User: How does a small helical binder fit a surface where acidic side chains lie among aromatic rings, aliphatic groups and exposed backbone? The target is a DUF1828 domain-containing protein from Nitrospirota.

Target: MSDAMSPLWPDVRRTLAESFPQSYDLEPGGALALDLGQDGWLLEIRPDGKVLCQYGVAMDDVMSLMSDGTPEDLGTDEVAKQAKYFIQPAVSKYRDLLLKSGFAEESEMNEEYVAVSFERPVDFHNVGKVQDLIRWCCRQIGGSM

Starting minibinder: MSRLERVRRELSRGEYPDLTEEELREIARELYERGDDEGTSLALRQLWFDKRVGAEEYRERRR

Folding the sequences together gives this model.
Amino acid sequence: MSDAMSPLWPDVRRTLAESFPQSYDLEPGGALALDLGQDGWLLEIRPDGKVLCQYGVAMDDVMSLMSDGTPEDLGTDEVAKQAKYFIQPAVSKYRDLLLKSGFAEESEMNEEYVAVSFERPVDFHNVGKVQDLIRWCCRQIGGSM
Amino acid sequence: MSRLERVRRELSRGEYPDLTEEELREIARELYERGDDEGTSLALRQLWFDKRVGAEEYRERRR
């Protein structure tokens, strides 16, 4: 249902890309993305009518830090725990704000990365409100200056 | 200003450091060794971000 591309997406994407010139395609034919710079969040506008604020770290990079050139014996659970440690301050800082603003929290943990996504549906018939939400995220999380 | 200080500042401001993956991993390690957990998190997030967005294409656009 909400996974299908909205018929409005091509026009909405074009309008959003014009409004946010530093945006870029996350994948060919996929979402439009912005780097929410100050605290390092990724904002994603998806063709199916969702906006997501995401923060993550790659398991391989965390494992590399923990190993410090020493071989192996790190379990996936140990690396994942450390990964969660690194993302939690950013997530905790914005969790209540994002939840209050209508985002739903979703966690993803796999062998490649640990991430948290806060996602929210938007109405592509009202692009102005989508623009306002994006600007709000940039100001609140990205520190517009 | 040192490379570490410049990159740490860029990460805090949400700027996209002009670094290779290897250089950014070096920054992450230096921040980690100094106990700068916030900086470490930002560097690790940037490495994750670069993998998500195809950093080669993004860097070419920034040139």

Model: It has to cover nonpolar patches without stranding charges or hydrogen-bonding groups. The binder's helix 3 lies across the target's strands, with helices 2 and 4 touching either side. All structures and binding outcomes here are computed predictions, not measurements. Each trial is compared with the working design, the best so far.

User: How would you tag the L11→F, L47→V variant: better, worse or tie?

Model: Far worse, as predicted. Binder L11 in helix 1 only grazes target G37 and Q38, while L47 in helix 3 rests against target D61. The variant has no reliable pose, so contacts cannot explain the drop.

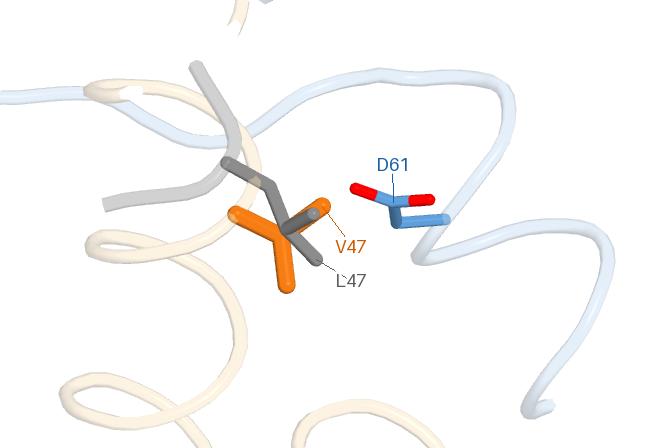
L47→V beside target D61, with the old side chain gray, the new one orange and target residues blue. Dashes in these pictures mark polar contacts in a single prediction; the description keeps to bonds found in a majority of the models.

User: Will R45→Q and F49→Y let the binder engage more strongly?

Model: No, predicted engagement is much weaker. In helix 3, glutamine keeps arginine's hydrogen bond to the target G40 backbone but loses its salt bridge to target D35. Tyrosine adds hydrogen bonds to target Y24 and D35, which may be a poor substitute for the charge pair.

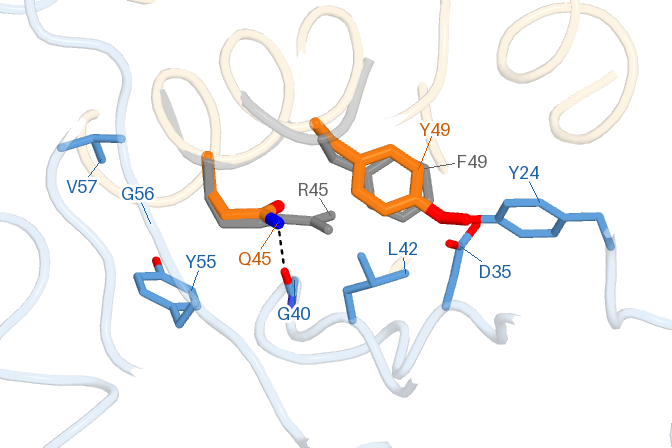
R45→Q and F49→Y near target Y24, D35, G40, L42 and Y55.

User: If we swap in R29→K, D37→S and R45→I, does the binder hold on differently?

Model: Yes, it is predicted to lose much of its hold. Binder positions 29 and 45 give up salt bridges to target D68 and D35, and serine lacks aspartate's hydrogen bond to target Y85. Some packing survives at each, suggesting that the polar pairings matter.

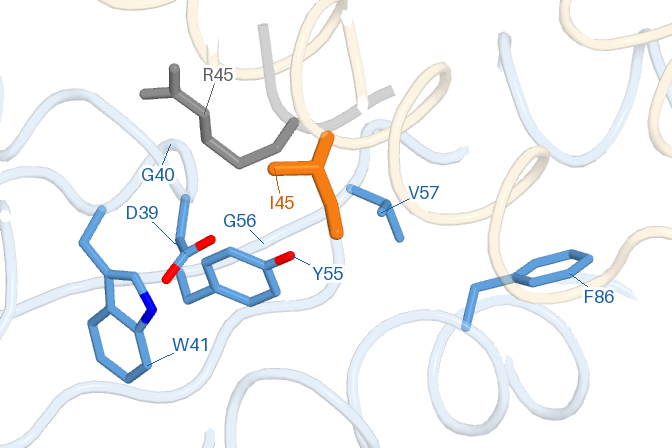
R45→I near target D39, G40 and Y55.

User: Better, worse or tie for R25→D with L42→V?

Model: The prediction is far worse. Binder R25 in helix 2 brushes target D61, and L42 in helix 3 meets target D39. Aspartate might be repelled by this acidic surface, but without a trustworthy pose that is conjecture.

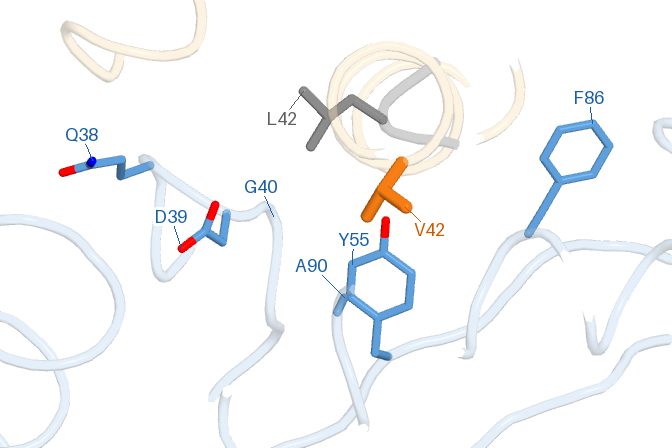
L42→V overlaid on the earlier pose, near target Q38, D39 and G40.

User: Will Y32→M, W48→Y and K51→L strengthen engagement?

Model: No, modelled binding is far weaker. Binder Y32 covers target L65 and F86, W48 spans the target strand from Q54 to V57, and K51 pairs with target D61. The variant cannot be placed reliably, leaving each mutation's share unclear.

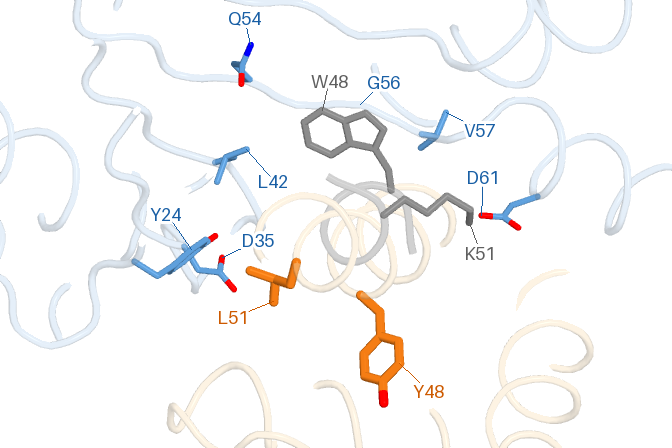
W48→Y and K51→L overlaid on the earlier pose, near target Q54, G56, V57 and D61.

User: Does the hold change with G14→N, Y32→R and Y58→W?

Model: Yes, the predicted hold weakens sharply. The binder's loop residue G14 makes a backbone hydrogen bond with target G37, Y32 covers a nonpolar patch, and Y58 in helix 4 meets target Y24. No dependable pose shows what their replacements do.

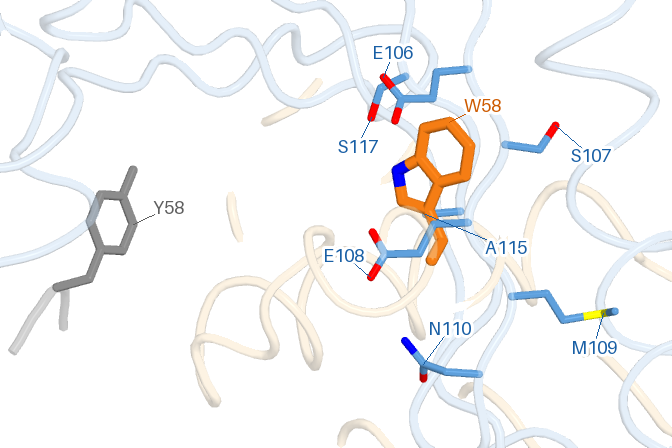
Y58→W overlaid on the earlier pose, with target E108, M109 and N110 among those drawn.

User: Which tag fits R13→H with R61→F?

Model: A predicted tie, so the starting sequence remains the working design. Binder R13 skims target G37 and Q38, and R61 leans on target Y24. The pose shifts and neither replacement keeps a steady contact, suggesting that both arginines are dispensable at this stage.

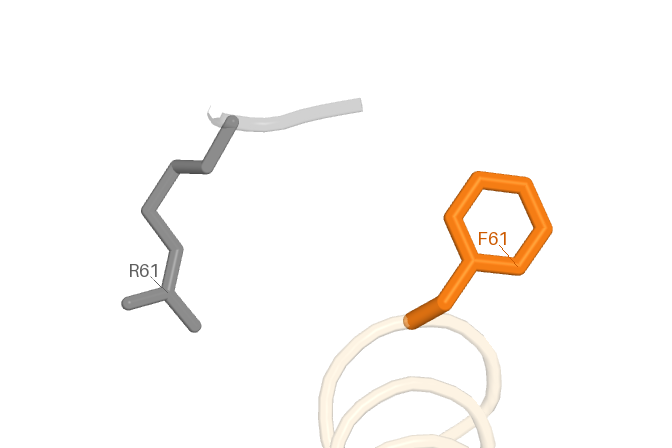
R61→F with the old binder overlaid on the new pose and no target residue close enough to draw.

User: Will Y16→V, S41→R and D50→F make the binder engage more strongly?

Model: No, about as strongly in the prediction. In helix 3, R41 loses serine's hydrogen bond to target Y55 but keeps one to the target F86 backbone and reaches target P89, perhaps an even trade. Binder positions 16 and 50 make no lasting contact before or after.

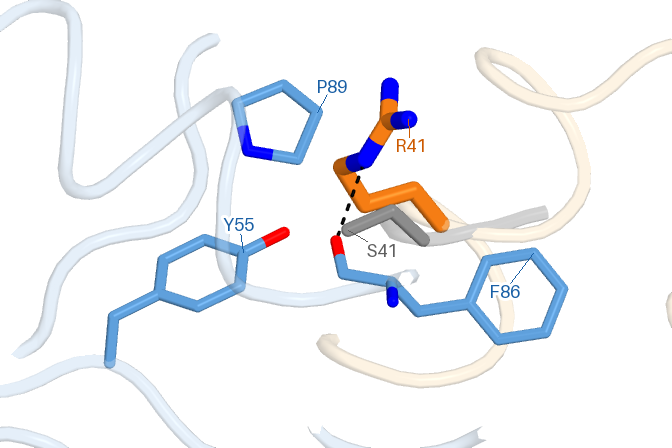
S41→R beside target Y55, F86 and P89.

User: If we swap in E33→R, S41→R and K51→F, is the hold any different?

Model: Yes, it is predicted to hold better, and this becomes the working design. The pose shifts, and binder F51 trades lysine's salt bridge with target D61 for packing against target E112 and Y113, still touching A58. Binder R41 lies against target F86 and P89, while R33 has no steady partner. The new ring may suit that patch, and removing E33 may ease repulsion from an acidic target, but neither effect is isolated.

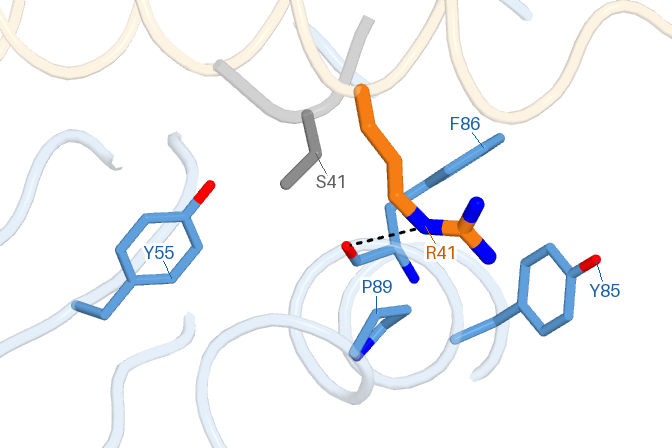
S41→R among target Y55, Y85, F86 and P89.

User: Is V53→L with R61→K better, worse or a tie?

Model: A computed tie, so neither is kept. Binder L53 gains contact with target Y24 and L42, while position 61 moves from target N110 to Q22, S23 and Y24. The added contacts bring no evident benefit.

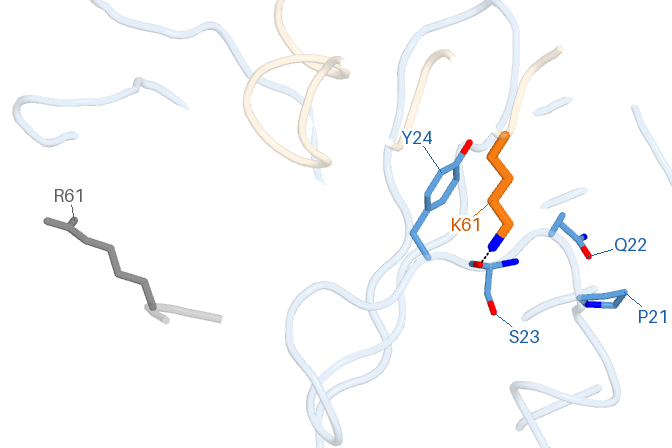
R61→K near target P21, Q22, S23 and Y24, with the old binder overlaid on the new pose.

User: Will W48→F, E57→R and Y58→R tighten engagement?

Model: No, predicted binding is weaker. The smaller ring at binder position 48 no longer reaches target Y55 or A115. Neither arginine finds a steady partner, and binder Y58's contacts with target Q54 and Y113 disappear. Reduced aromatic coverage is a plausible cause.

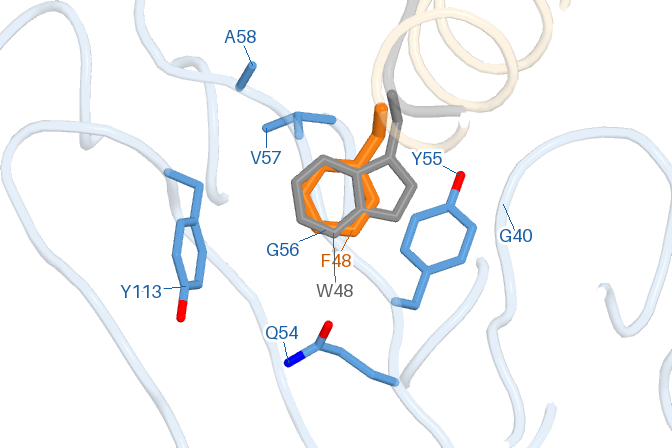
W48→F over target Y55, G56, V57 and Y113.

User: With E21→R and D50→Y, does the binder hold on differently?

Model: Yes, its predicted hold improves, and both mutations join the working design. Neither position, in helices 2 and 3, touches the target steadily before or after. Elsewhere, binder F49 gains target L42 and binder R62 pairs with target D35. Removing acids may suit this negatively charged surface, though direct contacts do not explain the gain.

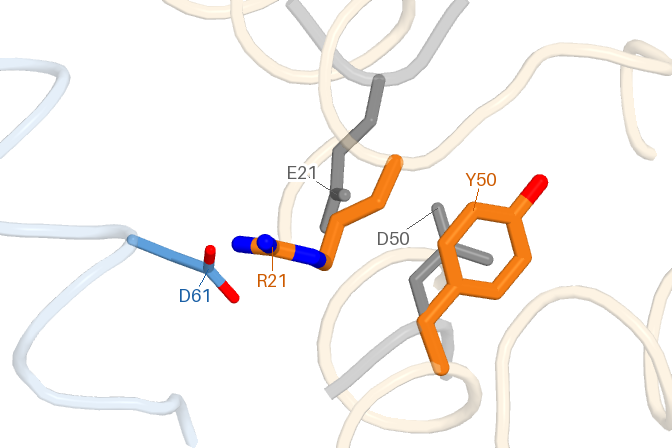
E21→R and D50→Y with target D61.

User: How would you tag R25→H, R45→D and E57→N?

Model: Worse, by prediction. Binder H25 makes a hydrogen bond to target D61 where arginine makes a salt bridge. Binder position 45 switches its hydrogen bond from the target Q38 backbone to Y55, and position 57 still only grazes target Y24. Losing positive charge near target acids probably hurts.

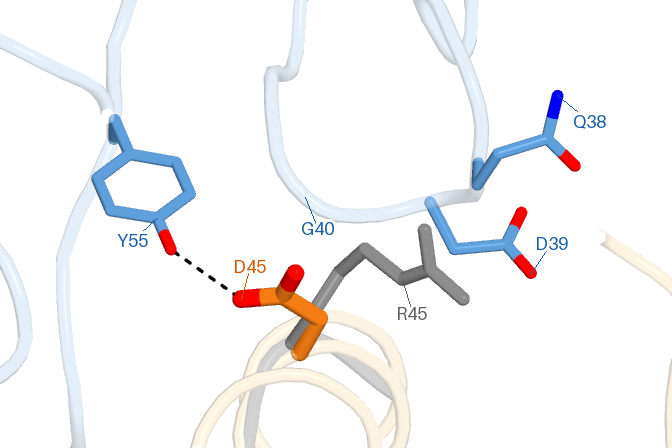
R45→D beside target Q38, D39, G40 and Y55.

User: Will L47→P, F49→M and R52→V give stronger engagement?

Model: No, it is expected to be far weaker. Binder V52 loses arginine's salt bridge to target E44 and hydrogen bond to target Q54. Methionine keeps target L42 and reaches L26 but leaves D35 and G40. Proline loses contact with target D61 and may also distort the binder's helix 3.

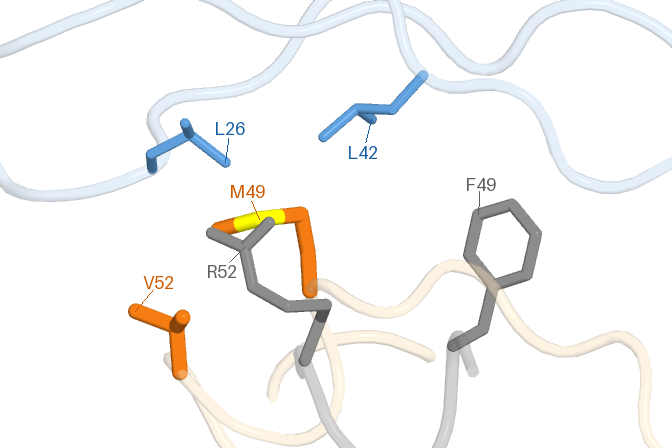
F49→M and R52→V near target L26 and L42, with the old binder overlaid on the new pose.

User: Does swapping in R21→Y, R41→I and E57→Y alter the hold?

Model: Not really; predicted binding is about the same, and the working design stays. Isoleucine still meets target F86, and the tyrosines at binder positions 21 and 57 reach target D61 and Y24, respectively. Binder D37 loses packing against target Y85 and F86, possibly offsetting those gains.

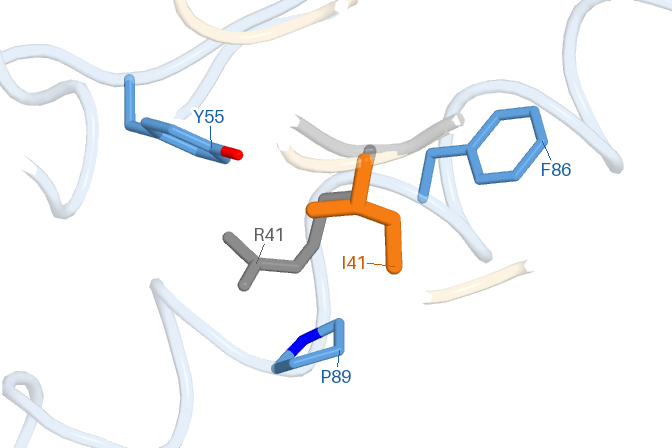
R41→I beside target Y55, F86 and P89.

User: Better, worse or tie for Y58→K, R61→L and R62→A?

Model: Far worse in the prediction. In helix 4, binder Y58 and R61 lie against target Y24, R61 hydrogen-bonds to the target Q22 and S23 backbone, and Y58 and R62 engage target D35. No replacement keeps a steady contact, so this cluster appears to matter collectively.

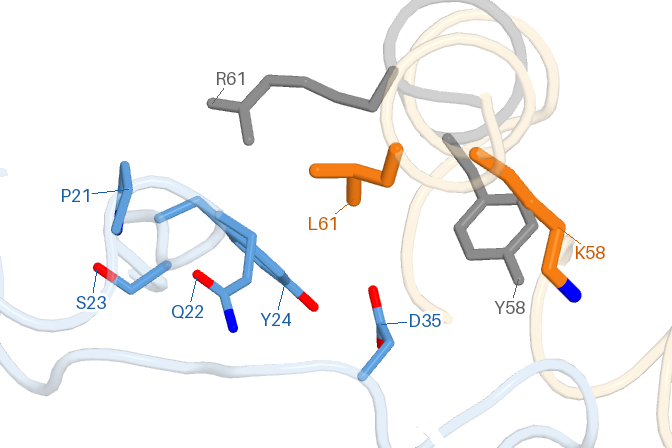
R61→L and Y58→K near target Q22, S23, Y24 and D35.

User: Will Y32→M, R45→Q and W48→L let it engage more strongly?

Model: No, much less strongly, as modelled. Methionine keeps target L65 but loses M66, Q82 and F86. Leucine retains target G56 and V57 and adds A58, but gives up Q54, Y55, Y113 and A115. Glutamine hydrogen-bonds to the target backbone at G56 instead of Q38. The smaller side chains probably cannot cover what the rings do.

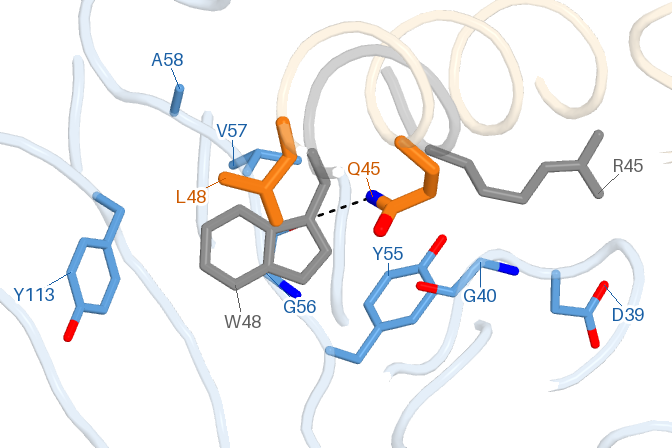
W48→L and R45→Q near target G40, Y55, G56, V57 and Y113.

User: Which design comes out best overall?

Model: The one carrying E21→R, E33→R, S41→R, D50→Y and K51→F. Its predicted binding is far better than the starting design's, with a confidently modelled interface.

Final design: MSRLERVRRELSRGEYPDLTREELREIARELYRRGDDEGTRLALRQLWFYFRVGAEEYRERRR

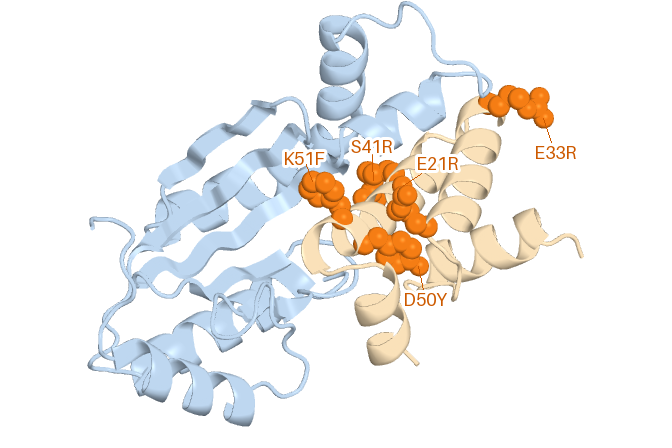
The final complex, with the target pale blue, the binder pale orange and side chains that differ from the start as orange spheres.

User: What does this target want from a binder?

Model: The predictions favor an aromatic core with positive charge around it. Binder W48 covers the target strand around G56, F49 meets target L42, F51 meets target A58 and Y113, and Y32 covers target L65 and F86. Binder L47 and the untested L44 add aliphatic packing near target D61.

Around that core, they favor binder R25, R52 and R62 opposite target D61, E44 and D35, respectively, R45 against the target's Q38 to G40 loop, and Y58 and R61 beside target Y24. Binder position 41 appears more tolerant, and both improvements remove acids that make no steady contact.

They argue against shrinking the rings at binder positions 32 and 48, replacing R45, adding acids near the target's own, putting proline in helix 3 or stripping helix 4 of its contacts. Because the mutations come in groups, each single-position preference remains an inference.